Biochemist: The target is the S-adenosylmethionine decarboxylase proenzyme from Chloroflexota, and the binder is a 93-residue minibinder.

Target sequence: MTVQVNTLKLGEHFICDLSDCDRELLLDAERASELFTRAVDESGLTIVNKGFYKFNPHGFTCFLLLAESHASLHAWPEYGYCAIDLFTCNLSLDISPLVGRLQELFGAKHCSVYHLDRAAEVREPVLI

Starting design: LRRRRRLRRRRNNYREIIAAMRLTEELRRRLDEALEGLGADVPMIFFRDSKNTITIYIRINGKIKTYEFTIDLDEDGLEAVIAYIVEEVKKEQ

Predicted structure:
Amino acid sequence: MTVQVNTLKLGEHFICDLSDCDRELLLDAERASELFTRAVDESGLTIVNKGFYKFNPHGFTCFLLLAESHASLHAWPEYGYCAIDLFTCNLSLDISPLVGRLQELFGAKHCSVYHLDRAAEVREPVLI
Amino acid sequence: LRRRRRLRRRRNNYREIIAAMRLTEELRRRLDEALEGLGADVPMIFFRDSKNTITIYIRINGKIKTYEFTIDLDEDGLEAVIAYIVEEVKKEQ
Repeated sequence: MTVQVNTLKLGEHFICDLSDCDRELLLDAERASELFTRAVDESGLTIVNKGFYKFNPHGFTCFLLLAESHASLHAWPEYGYCAIDLFTCNLSLDISPLVGRLQELFGAKHCSVYHLDRAAEVREPVLI
Repeated sequence: LRRRRRLRRRRNNYREIIAAMRLTEELRRRLDEALEGLGADVPMIFFRDSKNTITIYIRINGKIKTYEFTIDLDEDGLEAVIAYIVEEVKKEQ
């Protein structure tokens, strides 16, 4: 028997950890940020704006405002680590190819992905 | 109709994801140890909270194979997943 639960889902959140990354790449913050941006764009997500901040002495944050959400990358070159989050309202998106591409580009030995449904507690629309 | 036997886990979805992150880290560490010398590694682990599933991507001789588990967050479940993966990798030898 299959139970169909009519669960409202307004978005999906993916929390991705890239470990043992190419440290030389992460130290080149501008290049790493451009690789992230390009990968997101090539995955079919529409980028409408970008934020970028380079920390002293190293590390950076890249934030992409998407037509349907956001994608962000925080890099710690001293740990060879990137923290990535992607929120999307495009519920048909399979992000596995994007994550795999990012893992390849950043030379990450390990990737861990955690998938969350958002608005699972919301049942009824509010009249506007 | 229903007696409120709300599991505390529902109130702590935030804490459940943290536990899943710690479990994934421990699973990766143990798999790396268990697969040492078997010609395999684990490029990706994908945890899906809403289904309580974990998908493990194993690279054997350059090819990716995936294994999906519905997993309890306890030691017995962790040991079972590791043992199963090791046996599957040995079969590919």

How does the design sit?

Structural biologist: Its first strand pairs, backbone to backbone, with the target's strand at C111, V113 and H115, while its first helix lies against Y114 and L116. All structures and outcomes here are computed, and none is backed by experiment. Residues numbered above 93 are the target's; the rest are the binder's unless I say otherwise.

Biochemist: Take the substitution N13D. In the first helix, N13 only grazes E121.

Structural biologist: The variant is about as likely to bind, by the model, so the starting design remains our reference, the best so far. D13 makes no lasting contact, suggesting little is at stake here.

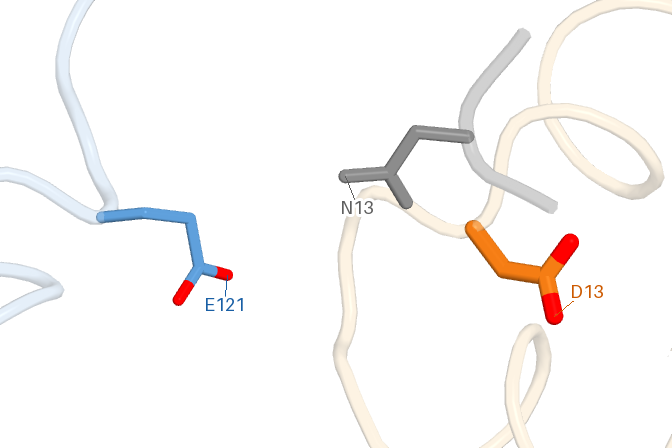
N13D beside target E121, with the old side chain gray, the new one orange and target residues blue. Each close-up shows one of several predicted models, with close polar atoms joined by dashes; only those that persist from model to model count as bonds in the text.

Biochemist: What about I45Y with D49A? Strand residue I45 pairs with C111 and V113; loop residue D49 pairs with H115 and rests against L116.

Structural biologist: The pair is predicted to stabilize the complex and becomes the reference. The backbone bonds persist, but A49 loses L116, M44 loses V99, and R28 loses hydrogen bonds to H110 and C111. These contacts don't explain the gain, and neither substitution can take sole credit.

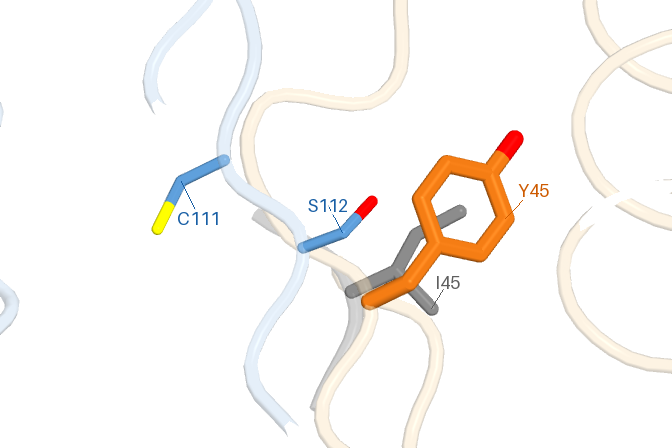
I45Y with target C111 and S112.

Biochemist: And P43S? The backbone of that strand proline hydrogen-bonds to Q103 and C111.

Structural biologist: This is expected to be a stronger binder, so S43 is carried forward. Serine keeps both bonds and adds its own to Q103. The pose shifts, with R28 bonding to S112 and F46 reaching S96. A small hydroxyl probably suits the neighboring glutamine amide.

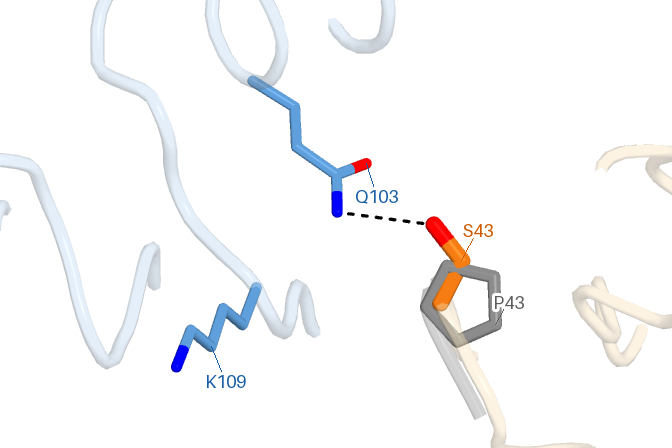
P43S with target Q103 and K109.

Biochemist: F47 pairs with V113 and H115 and leans on Y114. What does F47L do?

Structural biologist: Predicted stability is essentially unchanged, and the reference keeps F47. Leucine preserves those contacts. S50 gains a hydrogen bond to D117, perhaps offsetting the loss of two contacts the reference has, R28 with S112 and A49 with L116.

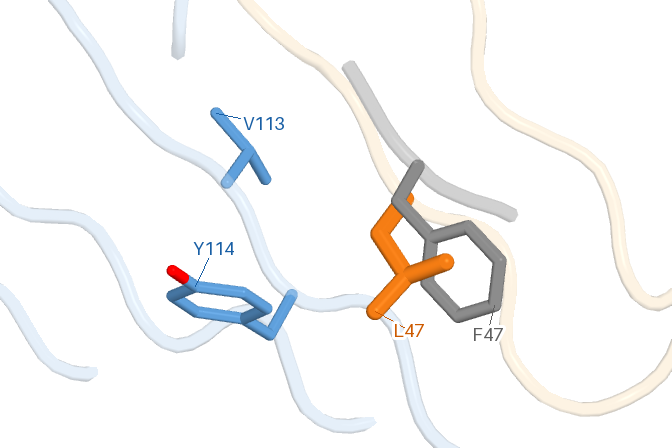
F47L with target V113 and Y114.

Biochemist: Suppose S43E replaces the serine that bonds to Q103 and C111.

Structural biologist: The variant is far less likely to bind, by the model, and serine stays. No reliable binding arrangement emerges. A long, charged side chain may fit poorly where compact proline and serine are accommodated.

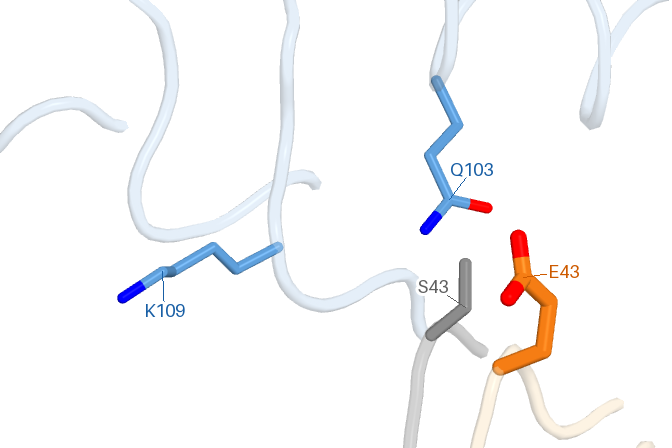
S43E with target Q103 and K109.

Biochemist: How about R48M with S50N? At the strand's end R48 lies against H115, while loop residue S50 brushes D117.

Structural biologist: Together they are predicted to destabilize the complex severely, and both are dropped. The binder cannot be placed with confidence. Losing arginine's charge near acidic D117 could matter, but the two effects aren't separated.

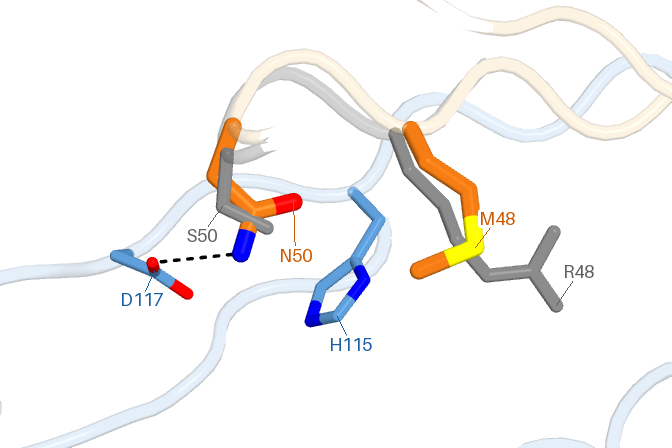
S50N and R48M with target H115 and D117.

Biochemist: Early in the strand, V42 has a backbone hydrogen bond to H110. What happens with V42Q?

Structural biologist: It is expected to be neither a stronger nor a weaker binder, so valine stays. In a shifted pose, Q42 settles against Q103 while S43 loses its side-chain bond there, possibly an even trade.

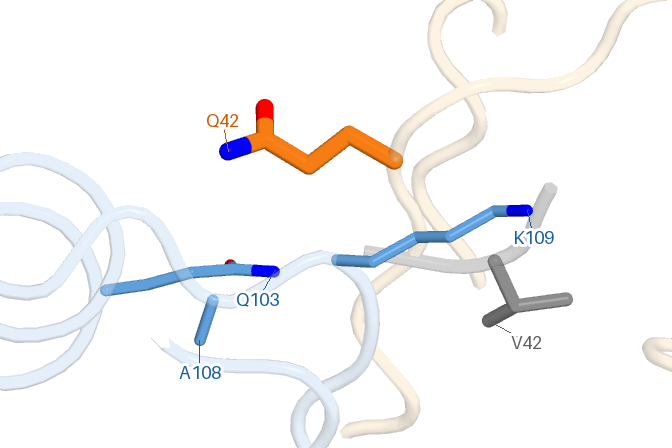
V42Q with target Q103, A108 and K109, the old binder overlaid on the new pose.

Biochemist: And S50A, at that glancing contact with D117?

Structural biologist: The modelled likelihood of binding holds steady, as does the reference. Alanine skims D117 too, so the hydroxyl seems dispensable.

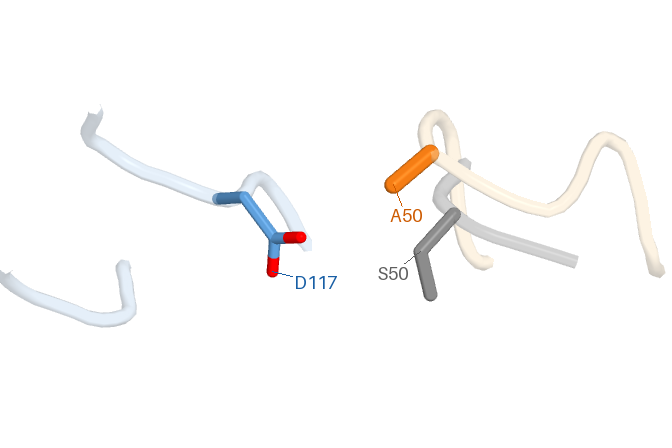
S50A with target D117.

Biochemist: Consider R3H with V42Y. Loop residue R3 has no regular partner, and V42 has its backbone bond to H110.

Structural biologist: A much weaker binder is expected, and the variant is set aside. Its position on the target is uncertain. Tyrosine may be too bulky where valine and glutamine fit, though R3H cannot be cleared.

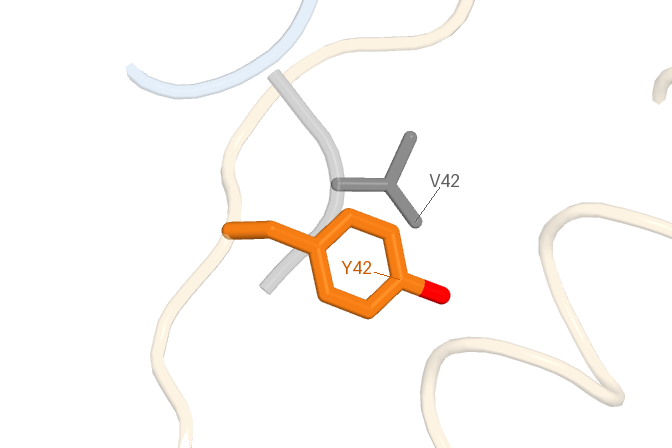
V42Y, with the variant overlaid on the earlier design's pose and no target residue near enough to draw.

Biochemist: What of R10L with R48L? Loop residue R10 grazes E121, and R48 rests on H115.

Structural biologist: By the model, binding becomes far less likely, so neither is kept. No convincing pose appears. This is another pair that makes position 48 hydrophobic, which casts suspicion on that change without isolating it.

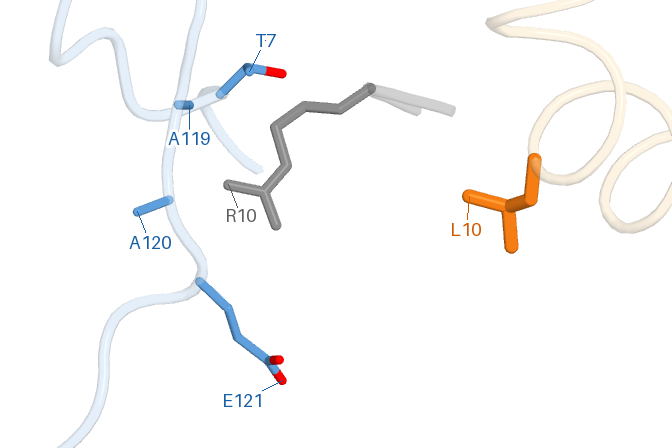
R10L with target T7, A119, A120 and E121, the variant overlaid on the earlier design's pose.

Biochemist: R5, in the same loop, just reaches the target's V3. Does R5Q matter?

Structural biologist: It is predicted to leave stability about where it is, and the reference stands. Q5 finds no steady partner, so that fleeting contact probably contributes little.

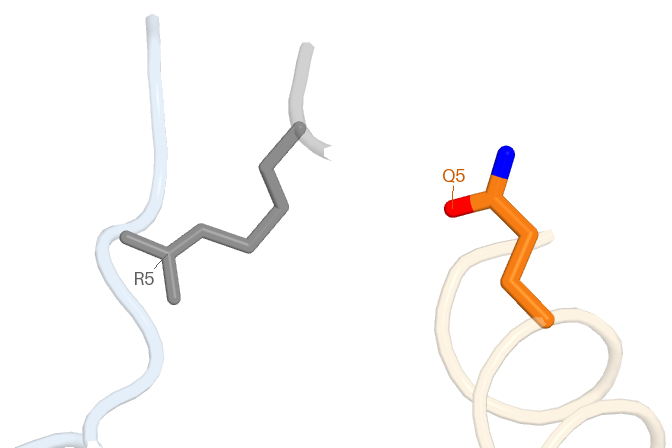
R5Q, with the old binder overlaid on the new pose and no target residue near enough to draw.

Biochemist: Now T24N with F46W. Helix residue T24 lightly touches S112 and Y114; strand residue F46 sits against the target's F14, S96, V113 and H115.

Structural biologist: This variant is expected to be a much stronger binder and becomes the reference. N24 hydrogen-bonds to S112 and Y114. W46 keeps phenylalanine's partners, adds V99 and hydrogen-bonds to H115. As the pose shifts, R28 lets go of S112, and R48 forms a salt bridge with D117 while nearing the target's like-charged K9.

The larger indole plausibly fills this mostly hydrophobic patch better, and asparagine's amide can both donate and accept hydrogen bonds. This variant alone cannot divide the credit.

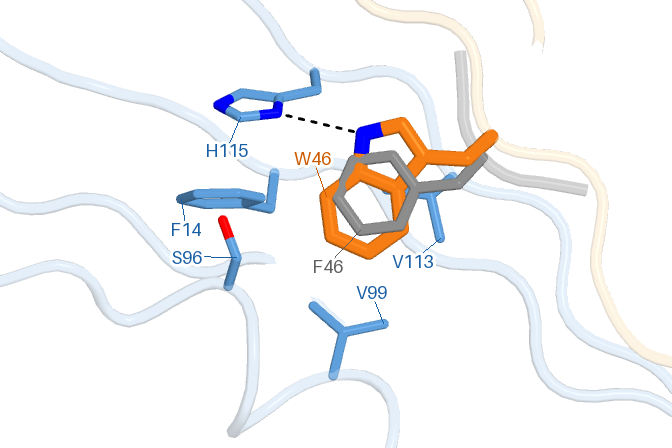
F46W with target F14, S96, V99, V113 and H115.

Biochemist: What about S43N with R59H? S43 bonds to Q103 and C111, and R59, on the second strand, to the backbone of K109.

Structural biologist: The prediction is a large destabilization of the complex, so both are discarded. There is no dependable pose to inspect. Asparagine might crowd serine's spot, or histidine might fall short of K109.

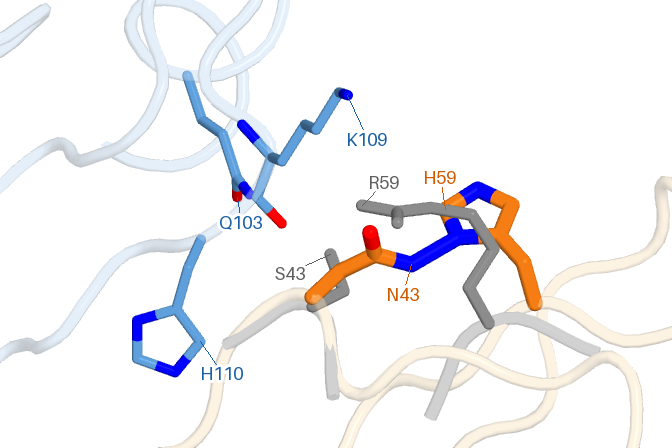
S43N and R59H with target Q103, K109 and H110, the variant overlaid on the earlier design's pose.

Biochemist: And N24G alone, where asparagine bonds to S112 and Y114?

Structural biologist: That variant is less likely to bind, by the model, and N24 stays. Glycine holds neither partner, supporting a role for the amide, although its flexibility may also loosen the helix.

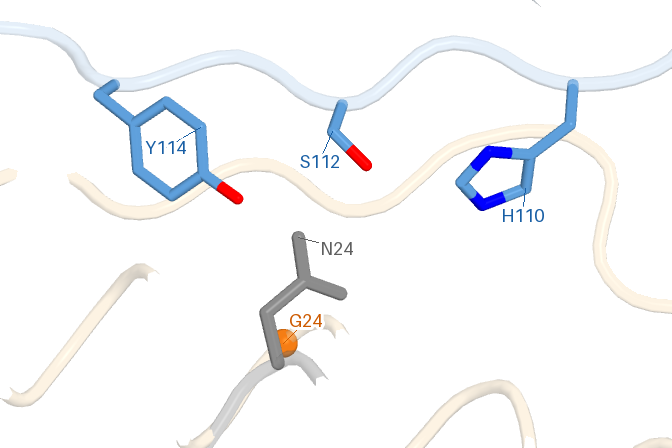
N24G with target H110, S112 and Y114.

Biochemist: How does F47L fare in the current reference? F47 still pairs with V113 and H115 and contacts Y114.

Structural biologist: Here it is predicted to destabilize the complex greatly, and F47 is retained. Leucine keeps those contacts, but the helix meets Y114 differently: A20 loses touch, N24 presses against it and M21's backbone bonds to it. That hardly explains so large an effect. Since the same substitution is neutral in the earlier reference, the shifted pose may depend more on the aromatic ring.

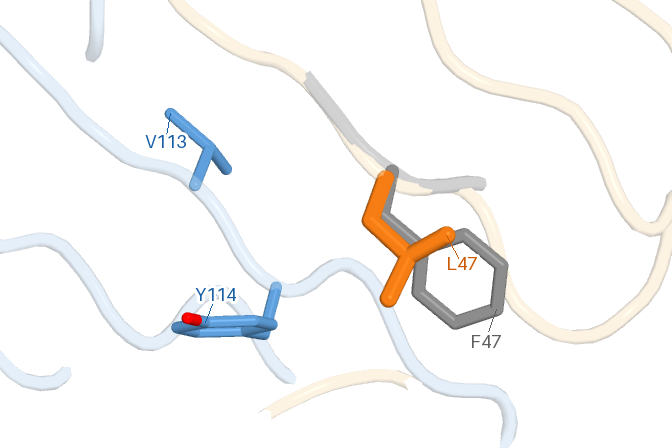
F47L with target V113 and Y114.

Biochemist: Take F47V with R48E. F47 has those same partners, while R48 touches H115, bridges to D117 and lies near the target's K9.

Structural biologist: A weaker binder is expected, so the reference holds. V47 keeps the strand pairing and Y114, and E48 touches and hydrogen-bonds to H115. The salt bridge goes, along with W46's bond to H115 and A20's contact with Y114. Any of these losses could contribute, though they don't explain why the setback is smaller than with F47L.

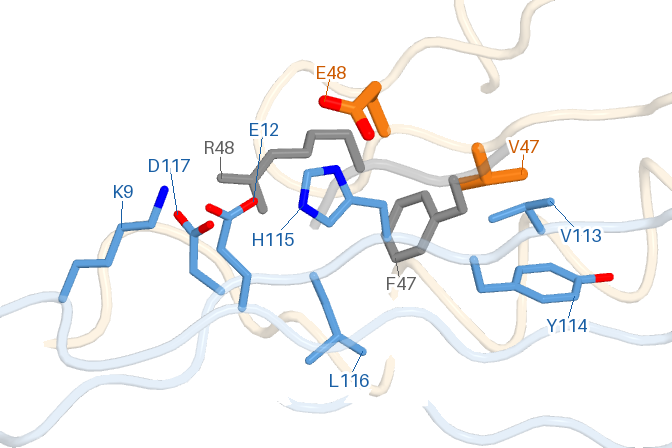
F47V and R48E with target K9, E12, V113, Y114, H115, L116 and D117.

Biochemist: And R28T with R59S? In this reference, helix residue R28 lies against H110 and hydrogen-bonds to it, while R59 bonds to K109's backbone.

Structural biologist: The model makes this variant far less likely to bind, and neither substitution is adopted. Its placement is unresolved. The shorter side chains probably cannot reach those partners, but either change could dominate.

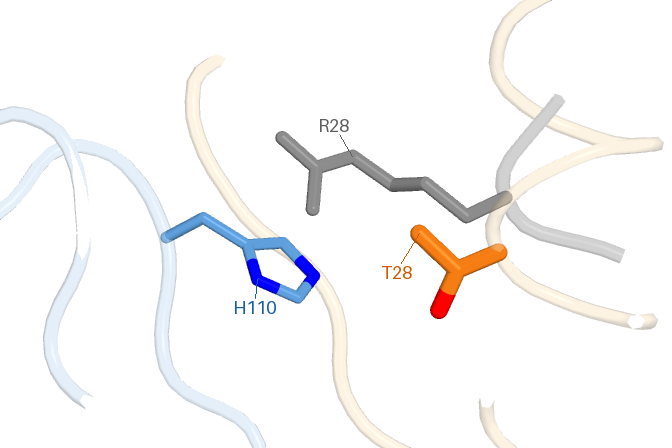
R28T with target H110, the variant overlaid on the earlier design's pose.

Biochemist: Which design comes out best overall?

Structural biologist: The one carrying T24N, P43S, I45Y, F46W and D49A. It is expected to be a much stronger binder than the start, and its interface is predicted with confidence.

Final design: LRRRRRLRRRRNNYREIIAAMRLNEELRRRLDEALEGLGADVSMYWFRASKNTITIYIRINGKIKTYEFTIDLDEDGLEAVIAYIVEEVKKEQ

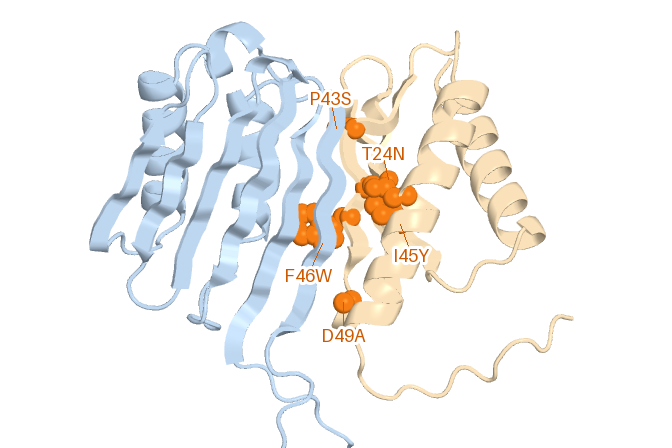
The whole final complex, with the target pale blue, the binder pale orange and side chains that differ from the start as orange spheres.

Biochemist: So what does this target want from a binder?

Structural biologist: The predictions favor extending the target's sheet, with the backbone of binder residues 43 to 49 pairing along C111, V113 and H115. On that stretch they favor a small hydroxyl at 43 for Q103, tryptophan at 46 for the patch around the target's F14, V99 and V113, phenylalanine at 47 against Y114, and arginine at 48 near D117. Support for W46 and R48, as for Y45 and A49, comes only from paired substitutions.

On the helix, they favor an amide at 24 for S112 and Y114. Nonpolar I17, A20 and M21 cover L116 and Y114, and M44 on the strand covers C111 and V113, though no variant tests these. Long arginines at 28 and 59 reach H110 and K109, while positions 5, 13 and 50 tolerate the single changes tried.

They argue against glutamate at 43, glycine at 24 and, in the final setting, leucine at 47. More tentatively, they disfavor a bulky ring at 42, asparagine at 43, hydrophobic or acidic residues at 48, and shorter side chains at 28 and 59.